# Reading a helical interface: a minibinder for a DUF721 protein

The surface our binder covers is almost entirely helical. It combines phenylalanines, leucines and isoleucines with polar and charged side chains, and it belongs to a DUF721 domain-containing protein from Bacteria candidate phyla.

Target sequence: MKHFSELISKFLQKQGLNKEAYASLILEKTRIILSDHFGDEVFQFCTVKKYQNKKVFISTTSSSWKQTLHSHSSSFLLLIQSEFPKEKIKEIIVH

Starting binder sequence: SPKQKKMVDIIDDLIEMLEILAGKLPKSKKKSLRKIKKQKKKLRKLKKAVKAGKDPKIAYKMAMKLLTKSILLMMDIWKEIQAMN

Computed backbone of the complex, before any changes:
Amino acid sequence: MKHFSELISKFLQKQGLNKEAYASLILEKTRIILSDHFGDEVFQFCTVKKYQNKKVFISTTSSSWKQTLHSHSSSFLLLIQSEFPKEKIKEIIVH
Amino acid sequence: SPKQKKMVDIIDDLIEMLEILAGKLPKSKKKSLRKIKKQKKKLRKLKKAVKAGKDPKIAYKMAMKLLTKSILLMMDIWKEIQAMN
């Protein structure tokens, strides 16, 4: 049941944008997941920094937000993975 | 330039894919159809700026942002279509 997601993948491959476009998509989806769960206030303390080596990096200056993000990281990871199954995203790193 | 032509091709493909999805939605899905219409308008505006050759670094940043937003919108609309079946 991935017909349309394969269409997107083929489009990105045709245009030579696979790596850059997927990183951008993953980061933006992560931001949406955070906003949906915590509200936009989360971005006053947390930044979705980068996607590198199959890992999403979130930074925060708040120890309470670090603990909160860490406790939710597995469920957020599953949501991201369900959107990008071929990307084989490994983990969310909170630091 | 080859980079501008490629960006225009990307934008045209995104608009076409959005139009295909709009055609699969019943007219009662007004909120989703409006989101598609707004995204196509943004893509057409960017296409004009790319063809005019204005500030290529800003145009590239906007193109990647709109590409990202367009694909995420299409994925959401596709899930909505599948849920109706």

The binder is an 85-residue minibinder that meets the target through its first and third helices. Helix 1 lies along target residues from Phe4 to Leu17. Helix 3 shares part of that surface and extends over target Glu20, Ser24, Leu25, Glu28 and Glu83.

All structures and changes in binding here come from computer prediction, with no laboratory measurement behind them. Each step makes substitutions in the working design, the highest-ranked binder so far, and is compared with it.

## Step 1: p.Ala63Leu

With p.Ala63Leu, predicted binding is much stronger. Position 63 lies in helix 3, and neither alanine nor leucine makes a lasting contact with the target, so the contacts do not explain the gain. The larger hydrophobic side chain may fill space within the binder and steady its helices. Leu63 enters the working design.

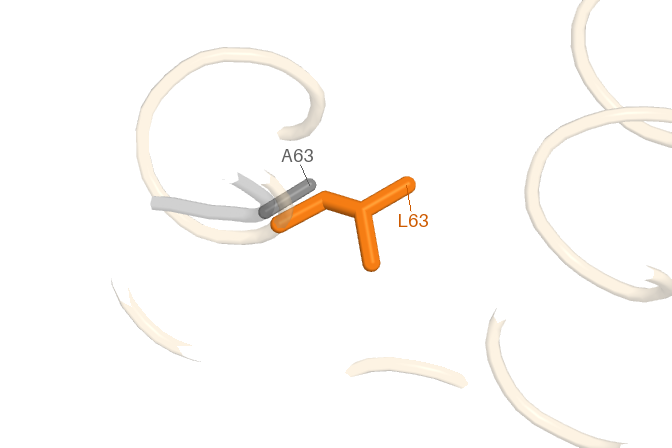
The p.Ala63Leu site, with the old side chain in gray and the new in orange; target residues, blue in these close-ups, are too distant to appear here. Here and below, any dashes link polar atoms that lie close in one sampled model; the discussion ignores those that don't recur across predictions.

## Step 2: p.Leu14Phe + p.Tyr60Glu + p.Gln82Leu

This combination ranks far lower, and no reliable complex is predicted. In the working design, binder Leu14 rests against target Phe11, Tyr60 hydrogen-bonds to target Glu20, and Gln82 has no regular partner. Phenylalanine might crowd Phe11, while a glutamate at 60 could repel Glu20. We cannot separate these possibilities, and none of the substitutions is kept.

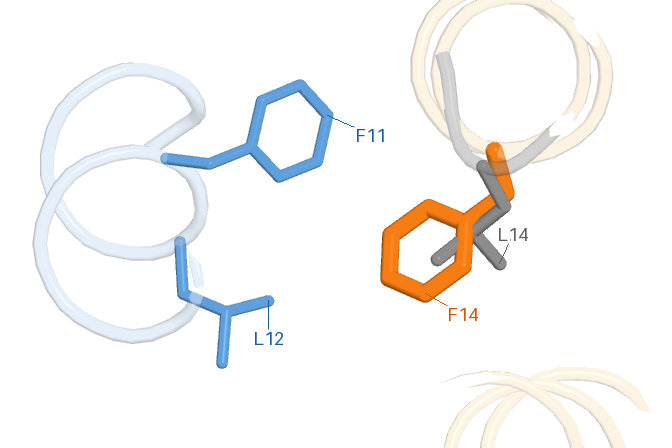
Binder p.Leu14Phe beside target Phe11 and Leu12.

## Step 3: p.Leu14Asn + p.Leu72Tyr + p.Lys79Trp

Predicted binding is much weaker, with the binder's placement too uncertain to read new contacts. Asparagine replaces the hydrophobic partner of target Phe11 with a polar group. Tyrosine adds bulk where binder Leu72 meets target Leu25 and Glu28, and tryptophan cannot form the salt bridge that Lys79 makes with target Glu83. Any of these could contribute. The working design stands.

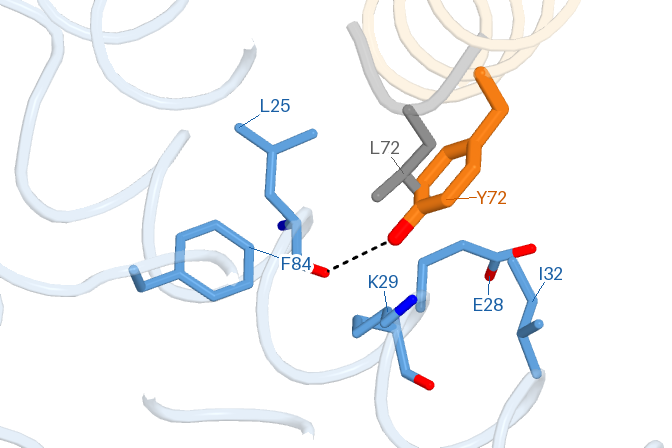
Binder p.Leu72Tyr with target Leu25, Glu28, Lys29, Ile32 and Phe84.

## Step 4: p.Asp9Tyr + p.Leu21Phe

The pair ranks far below the working design and is dropped. Binder Asp9 only grazes target Gln15, and tyrosine finds no steady partner. At position 21, phenylalanine keeps the contact with target Phe4 and also reaches Met1 and Leu7.

Elsewhere some contacts form while others disappear, including binder Ile10 with target Phe11 and Ile71 with target Leu12. The larger ring may shift how the helices sit, although Tyr9 could also be responsible. A side chain that touches more of the target does not guarantee a better design.

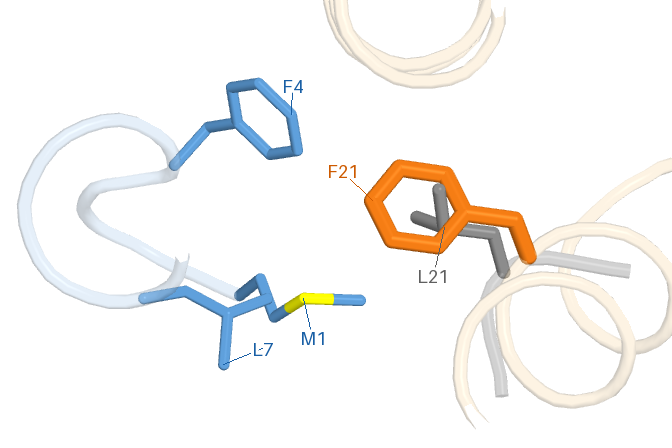
Binder p.Leu21Phe near target Met1, Phe4 and Leu7.

## Step 5: p.Lys6Arg + p.Asp13Ser + p.Leu21Gln

Here predicted binding is weaker. Arg6 preserves the hydrogen bond to the backbone of target Gln15 but loses lysine's packing against that residue. Ser13 still touches target Phe11, without the aspartate's salt bridge to target Lys14 or its hydrogen bond to Gln15. Gln21 only brushes target Phe4, plausibly because an amide suits an aromatic face less well than leucine does. All three are set aside.

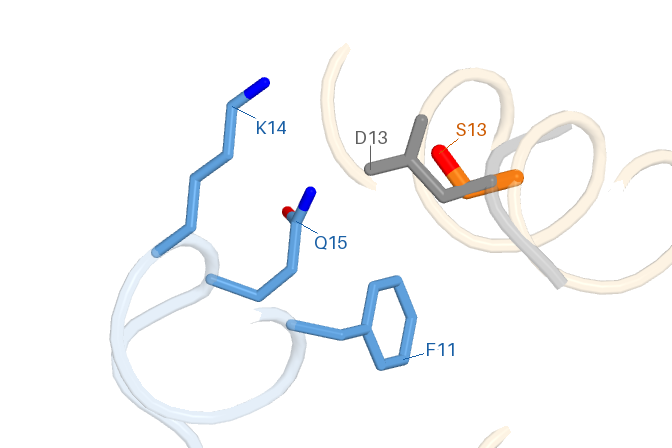
Binder p.Asp13Ser alongside target Phe11, Lys14 and Gln15.

## Step 6: p.Asp13Asn + p.Lys69Val + p.Lys79Asn

These substitutions rank much lower. Each removes a charge and a salt bridge. Asn13 retains only its contact with target Phe11, Val69 no longer engages target Glu28, and Asn79 scarcely reaches target Glu83. Binder Met17 also loses target Leu7. Giving up these pairings with little in return may explain the drop, but it does not show that each is needed. We keep the working design.

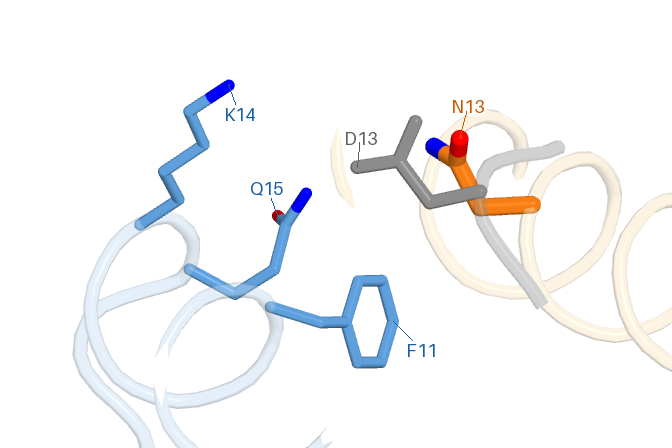
Binder p.Asp13Asn next to target Phe11, Lys14 and Gln15.

## Step 7: p.Met17Lys + p.Lys79Ala

The result is far weaker predicted binding, and the complex has no dependable arrangement. Binder Met17 normally lies against target Leu7 and Phe11. Lysine would bring a charge into that oily patch, where shedding water is costly. Alanine at 79 also removes the salt bridge to target Glu83, so the cause remains open. Neither substitution is retained.

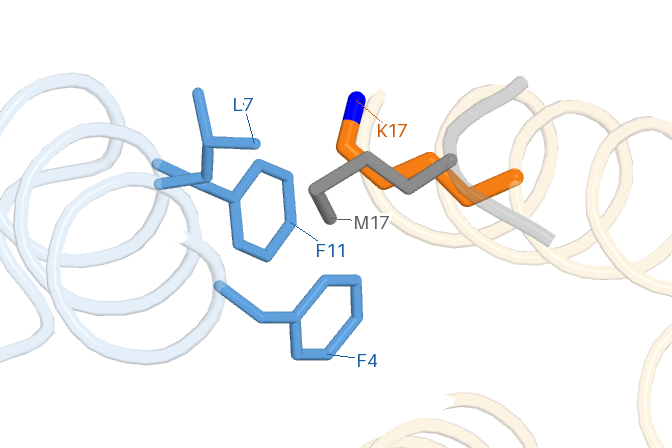
Binder p.Met17Lys with target Phe4, Leu7 and Phe11.

## Step 8: p.Asp13Gly + p.Ile20Met + p.Lys69Met

This trio ranks higher and is carried forward. Binder Ile20 only skims target Phe4 and Leu7, whereas the longer, flexible methionine settles against target Met1 and Leu7. Met69 trades the salt bridge with target Glu28 for packing against it. Gly13 gives up the aspartate's polar contacts and hardly touches target Phe11, while binder Leu67 moves from Phe11 to target Leu12.

Better hydrophobic packing is a reasonable explanation, though no single substitution can take the credit. We also learn that the salt bridges at 13 and 69, both lost in step 6, are dispensable in this combination.

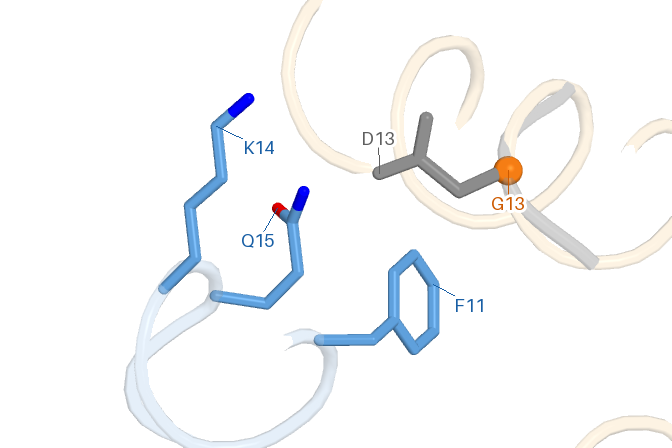
Binder p.Asp13Gly beside target Phe11, Lys14 and Gln15.

## Step 9: p.Lys6His + p.Thr68Val + p.Met74His

Predicted binding becomes much weaker. His6 keeps lysine's contacts with target Gln15 and adds a hydrogen bond. Val68 still meets target Ser24, Leu25 and Glu28, but without threonine's hydroxyl it cannot hydrogen-bond to Ser24. His74 remains against target Phe4, though it is more polar than methionine. The missing hydroxyl and the added polarity near Phe4 are both plausible costs. The set is discarded.

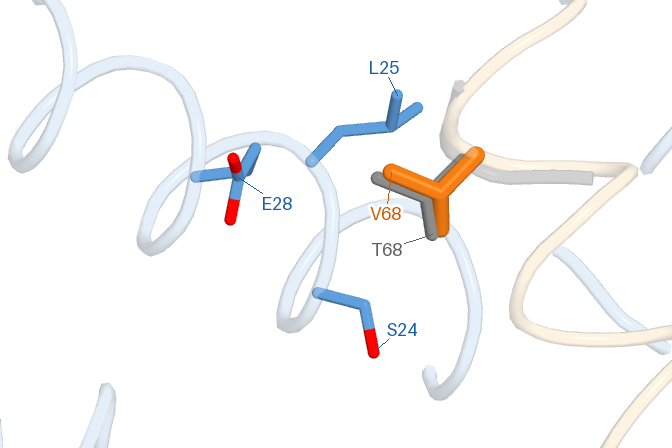
Binder p.Thr68Val facing target Ser24, Leu25 and Glu28.

## Step 10: p.Ile10His

On its own, p.Ile10His ranks far lower. Like isoleucine, histidine contacts target Gln15 and Leu17, and it even gains a hydrogen bond to Gln15. However, binder Lys6 loses its bond to the Gln15 backbone, and Met20 loses target Leu7. The flat, polar ring apparently fits less well than a branched hydrophobic side chain and disturbs other contacts along helix 1. Ile10 stays.

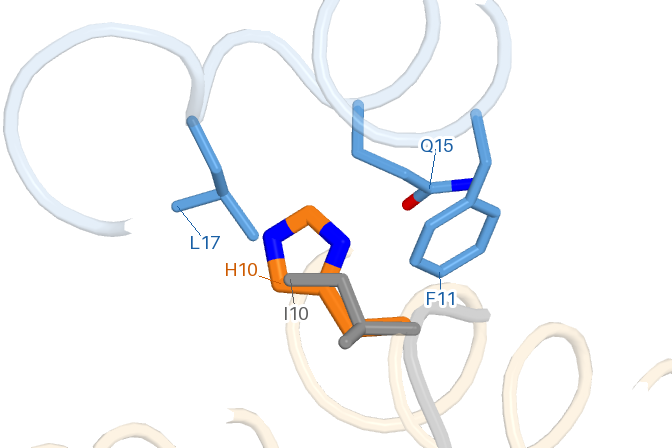
Binder p.Ile10His among target Phe11, Gln15 and Leu17.

## Step 11: p.Met84Leu

Predicted binding is essentially unchanged. Binder position 84 is at the end of helix 3, and neither residue holds a contact with the target. A conservative exchange away from the interface has little to act on, and methionine remains.

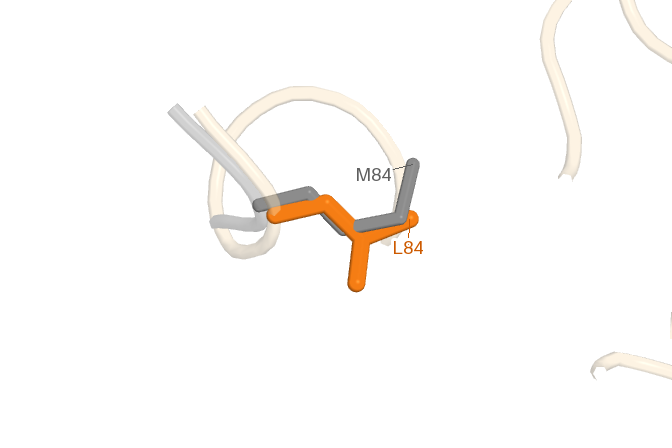
Binder p.Met84Leu, with no target residue near enough to draw.

## Step 12: p.Lys54Glu + p.Tyr60Trp

This variant ranks about level with the working design. Binder position 54, in a loop, engages no target residue with either charge. Trp60 exchanges tyrosine's hydrogen bond to target Glu20 for contact with target Leu17, which binder Met64 now touches too. The new packing may offset the lost bond, or the bond may matter little. Neither substitution is adopted.

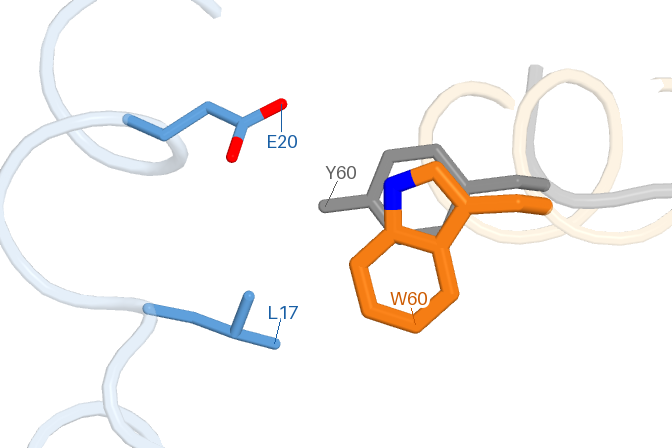
Binder p.Tyr60Trp near target Leu17 and Glu20.

## Step 13: p.Tyr60Phe + p.Leu72Ala + p.Trp78Arg

The ranking falls a long way, and no trustworthy complex emerges. Phenylalanine cannot hydrogen-bond to target Glu20, but step 12 tolerated losing that bond. Suspicion therefore falls more on Ala72, which removes most of the side chain facing target Leu25 and Glu28, and on Arg78, which replaces the broad ring against target Met1 and Phe4 with a charged group. The working design is unchanged.

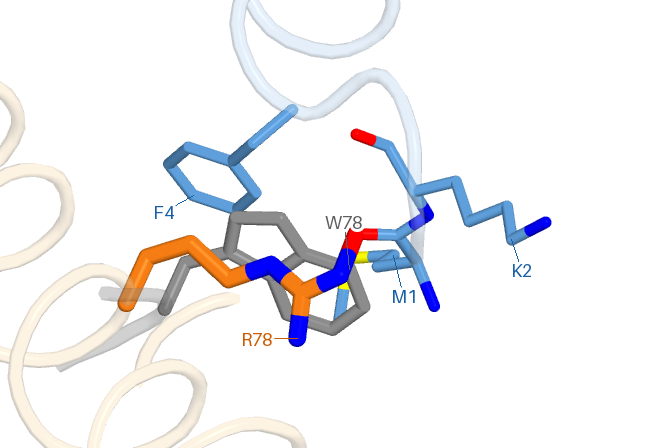
Binder p.Trp78Arg with target Met1, Lys2 and Phe4.

## Step 14: p.Met74Arg

This single substitution makes predicted binding much weaker. Arginine still touches target Phe4, but binder Met17 loses target Leu7 and Phe11, and Met20 loses Leu7. A long, charged side chain on helix 3 thus seems to unseat the hydrophobic face of helix 1. Together with the histidine in step 9, this suggests that position 74 prefers a nonpolar residue. Met74 is kept.

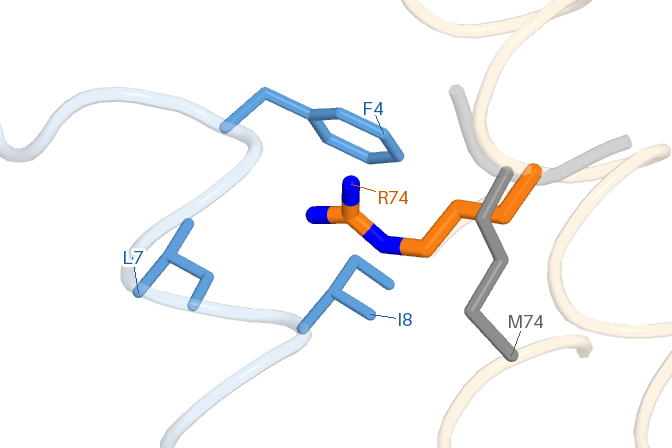
Binder p.Met74Arg beside target Phe4, Leu7 and Ile8.

## Step 15: p.Gly13Val + p.Leu67Tyr + p.Leu72Met

These three rank far lower, leaving the binder without a well-defined position on the target. Valine adds a branched side chain close to target Phe11. Tyrosine brings bulk and a hydroxyl where binder Leu67 meets target Leu12, and methionine alters the shape presented to target Leu25 and Glu28. Crowding is possible, but we cannot locate it. None goes forward.

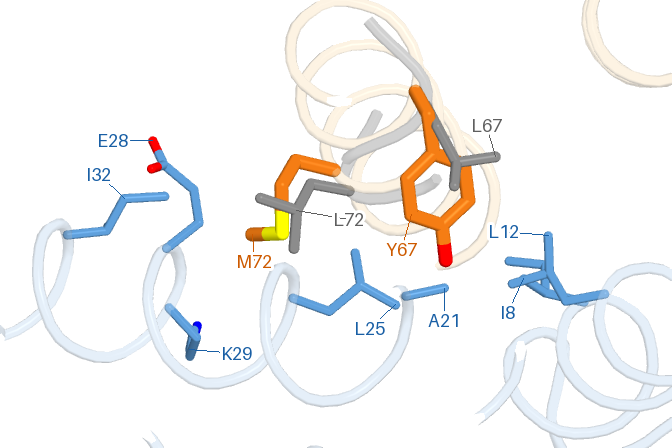
Binder p.Leu67Tyr + p.Leu72Met with target Ile8, Leu12, Ala21, Leu25, Glu28, Lys29 and Ile32.

## Step 16: p.Met20Phe

With p.Met20Phe, predicted binding stays about the same. Methionine contacts target Met1 and Leu7, while phenylalanine meets target Phe4 instead. This patch seems to offer alternative hydrophobic contacts of similar value. The working design retains Met20.

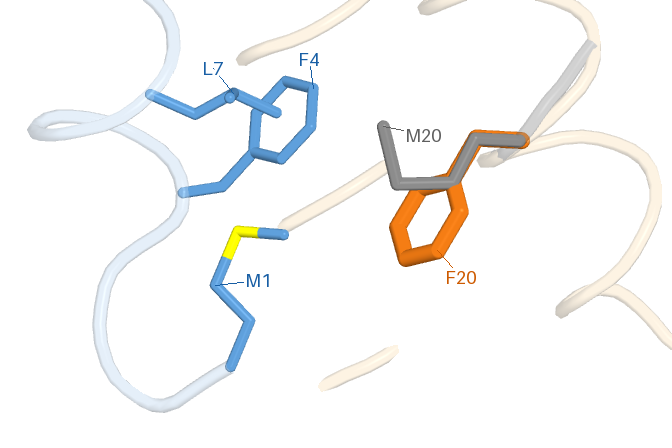
Binder p.Met20Phe near target Met1, Phe4 and Leu7.

## Step 17: p.Lys29Glu

The ranking hardly moves. Binder position 29 lies in a loop and has no steady target partner before or after, which probably explains why reversing its charge matters so little. Lysine stays.

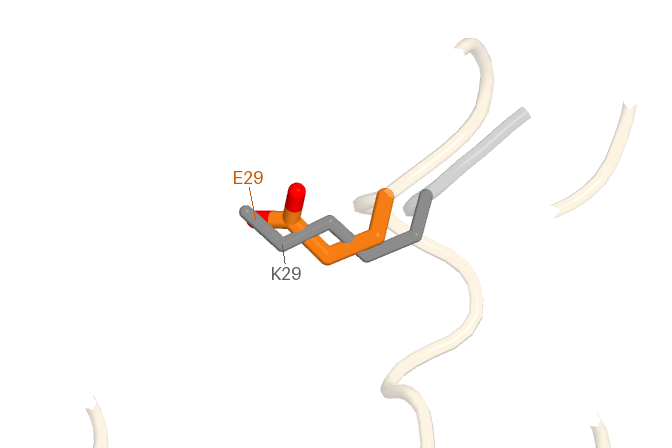
Binder p.Lys29Glu, with no target residue within drawing range.

## Step 18: p.Gln39Glu + p.Met64Phe

Predicted binding is stronger, and both substitutions join the working design. Position 39, in helix 2, makes no lasting target contact in either form. Binder Met64 touches target Glu20, whereas phenylalanine spreads across Glu20, Ala21 and Ser24. Small side chains such as alanine and serine can leave room on a helix for a flat ring.

This broader contact is the likelier source of the gain, although an indirect effect of Glu39 cannot be excluded. Binder Tyr60 loses its hydrogen bond to Glu20, again suggesting that this bond is optional.

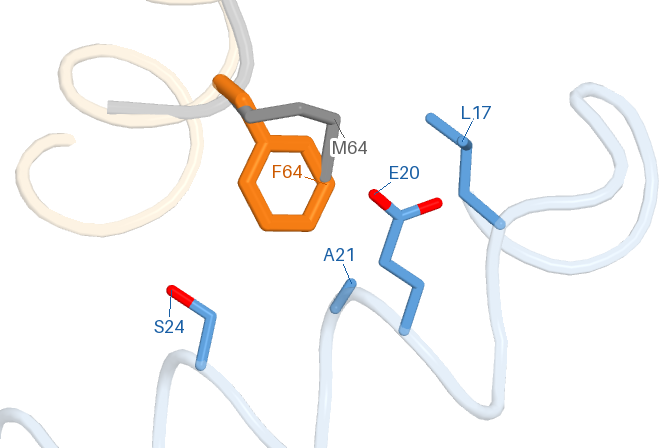
Binder p.Met64Phe with target Leu17, Glu20, Ala21 and Ser24.

## Step 19: p.Leu21Phe + p.Leu67Ile + p.Met69Phe

This set ranks much lower and is not kept. Phe21 adds target Met1 to its contact with Phe4, while neighboring binder Met20 loses target Leu7. Ile67 only brushes target Leu12, Leu17 and Ala21, where leucine sat firmly against Leu12. Phe69 preserves contact with target Glu28. Isoleucine's different branching may loosen the fit, and Phe21 again appears in a lower-ranked design, as in step 4, but neither is tested alone.

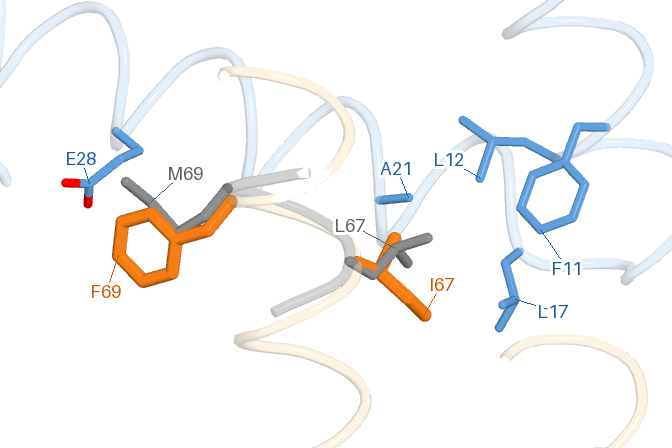
Binder p.Leu67Ile + p.Met69Phe with target Phe11, Leu12, Leu17, Ala21 and Glu28.

## The final design and what the target wants

The best design overall comes from step 18 and carries p.Asp13Gly + p.Ile20Met + p.Gln39Glu + p.Ala63Leu + p.Met64Phe + p.Lys69Met. It ranks far above the starting binder, and its interface is predicted with confidence.

Final binder sequence: SPKQKKMVDIIDGLIEMLEMLAGKLPKSKKKSLRKIKKEKKKLRKLKKAVKAGKDPKIAYKMLFKLLTMSILLMMDIWKEIQAMN

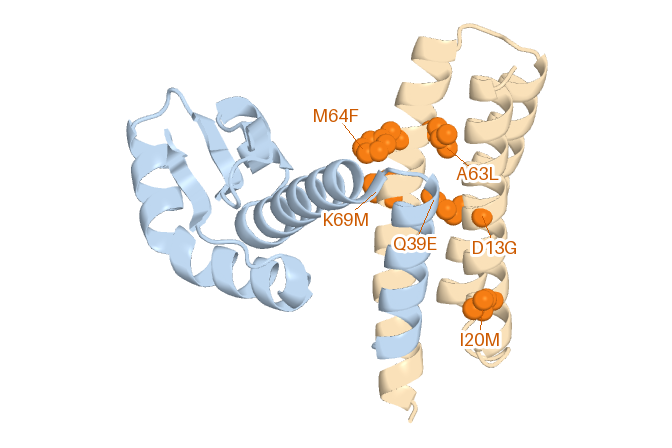
The whole final complex, with the target in pale blue, the binder in pale orange and side chains that differ from the start as orange spheres.

The predictions favor a continuous hydrophobic face across both contacting helices. On helix 1, Ile10, Leu14, Met17, Met20 and Leu21 cover target Phe4, Leu7, Phe11 and Leu17. Aliphatic side chains and methionine suit these positions, and position 20 also accepts phenylalanine.

On helix 3, the favored design places Leu67, Ile71 and Leu72 over target Ile8, Leu12 and Leu25, with nonpolar Met74 and aromatic Trp78 against Phe4. An aromatic ring at 64 spans target Glu20, Ala21 and Ser24, Met69 meets target Glu28, and Met75 reaches target Glu83 and Phe84. Leucine is strongly favored over alanine at 63, despite making no steady target contact.

The polar contacts that persist are binder Lys6 to the target Gln15 backbone, Thr68 to target Ser24, and Lys79 to target Glu83. Keeping them is prudent, though none is tested in isolation. Those originally made by binder positions 13, 60 and 69 can be given up.

The predictions argue most directly against histidine at 10 and arginine at 74. Combined substitutions add weaker warnings against polar groups at 14, 17, 21 and 78, and against changing the size or shape of the leucines at 14, 21, 67 and 72.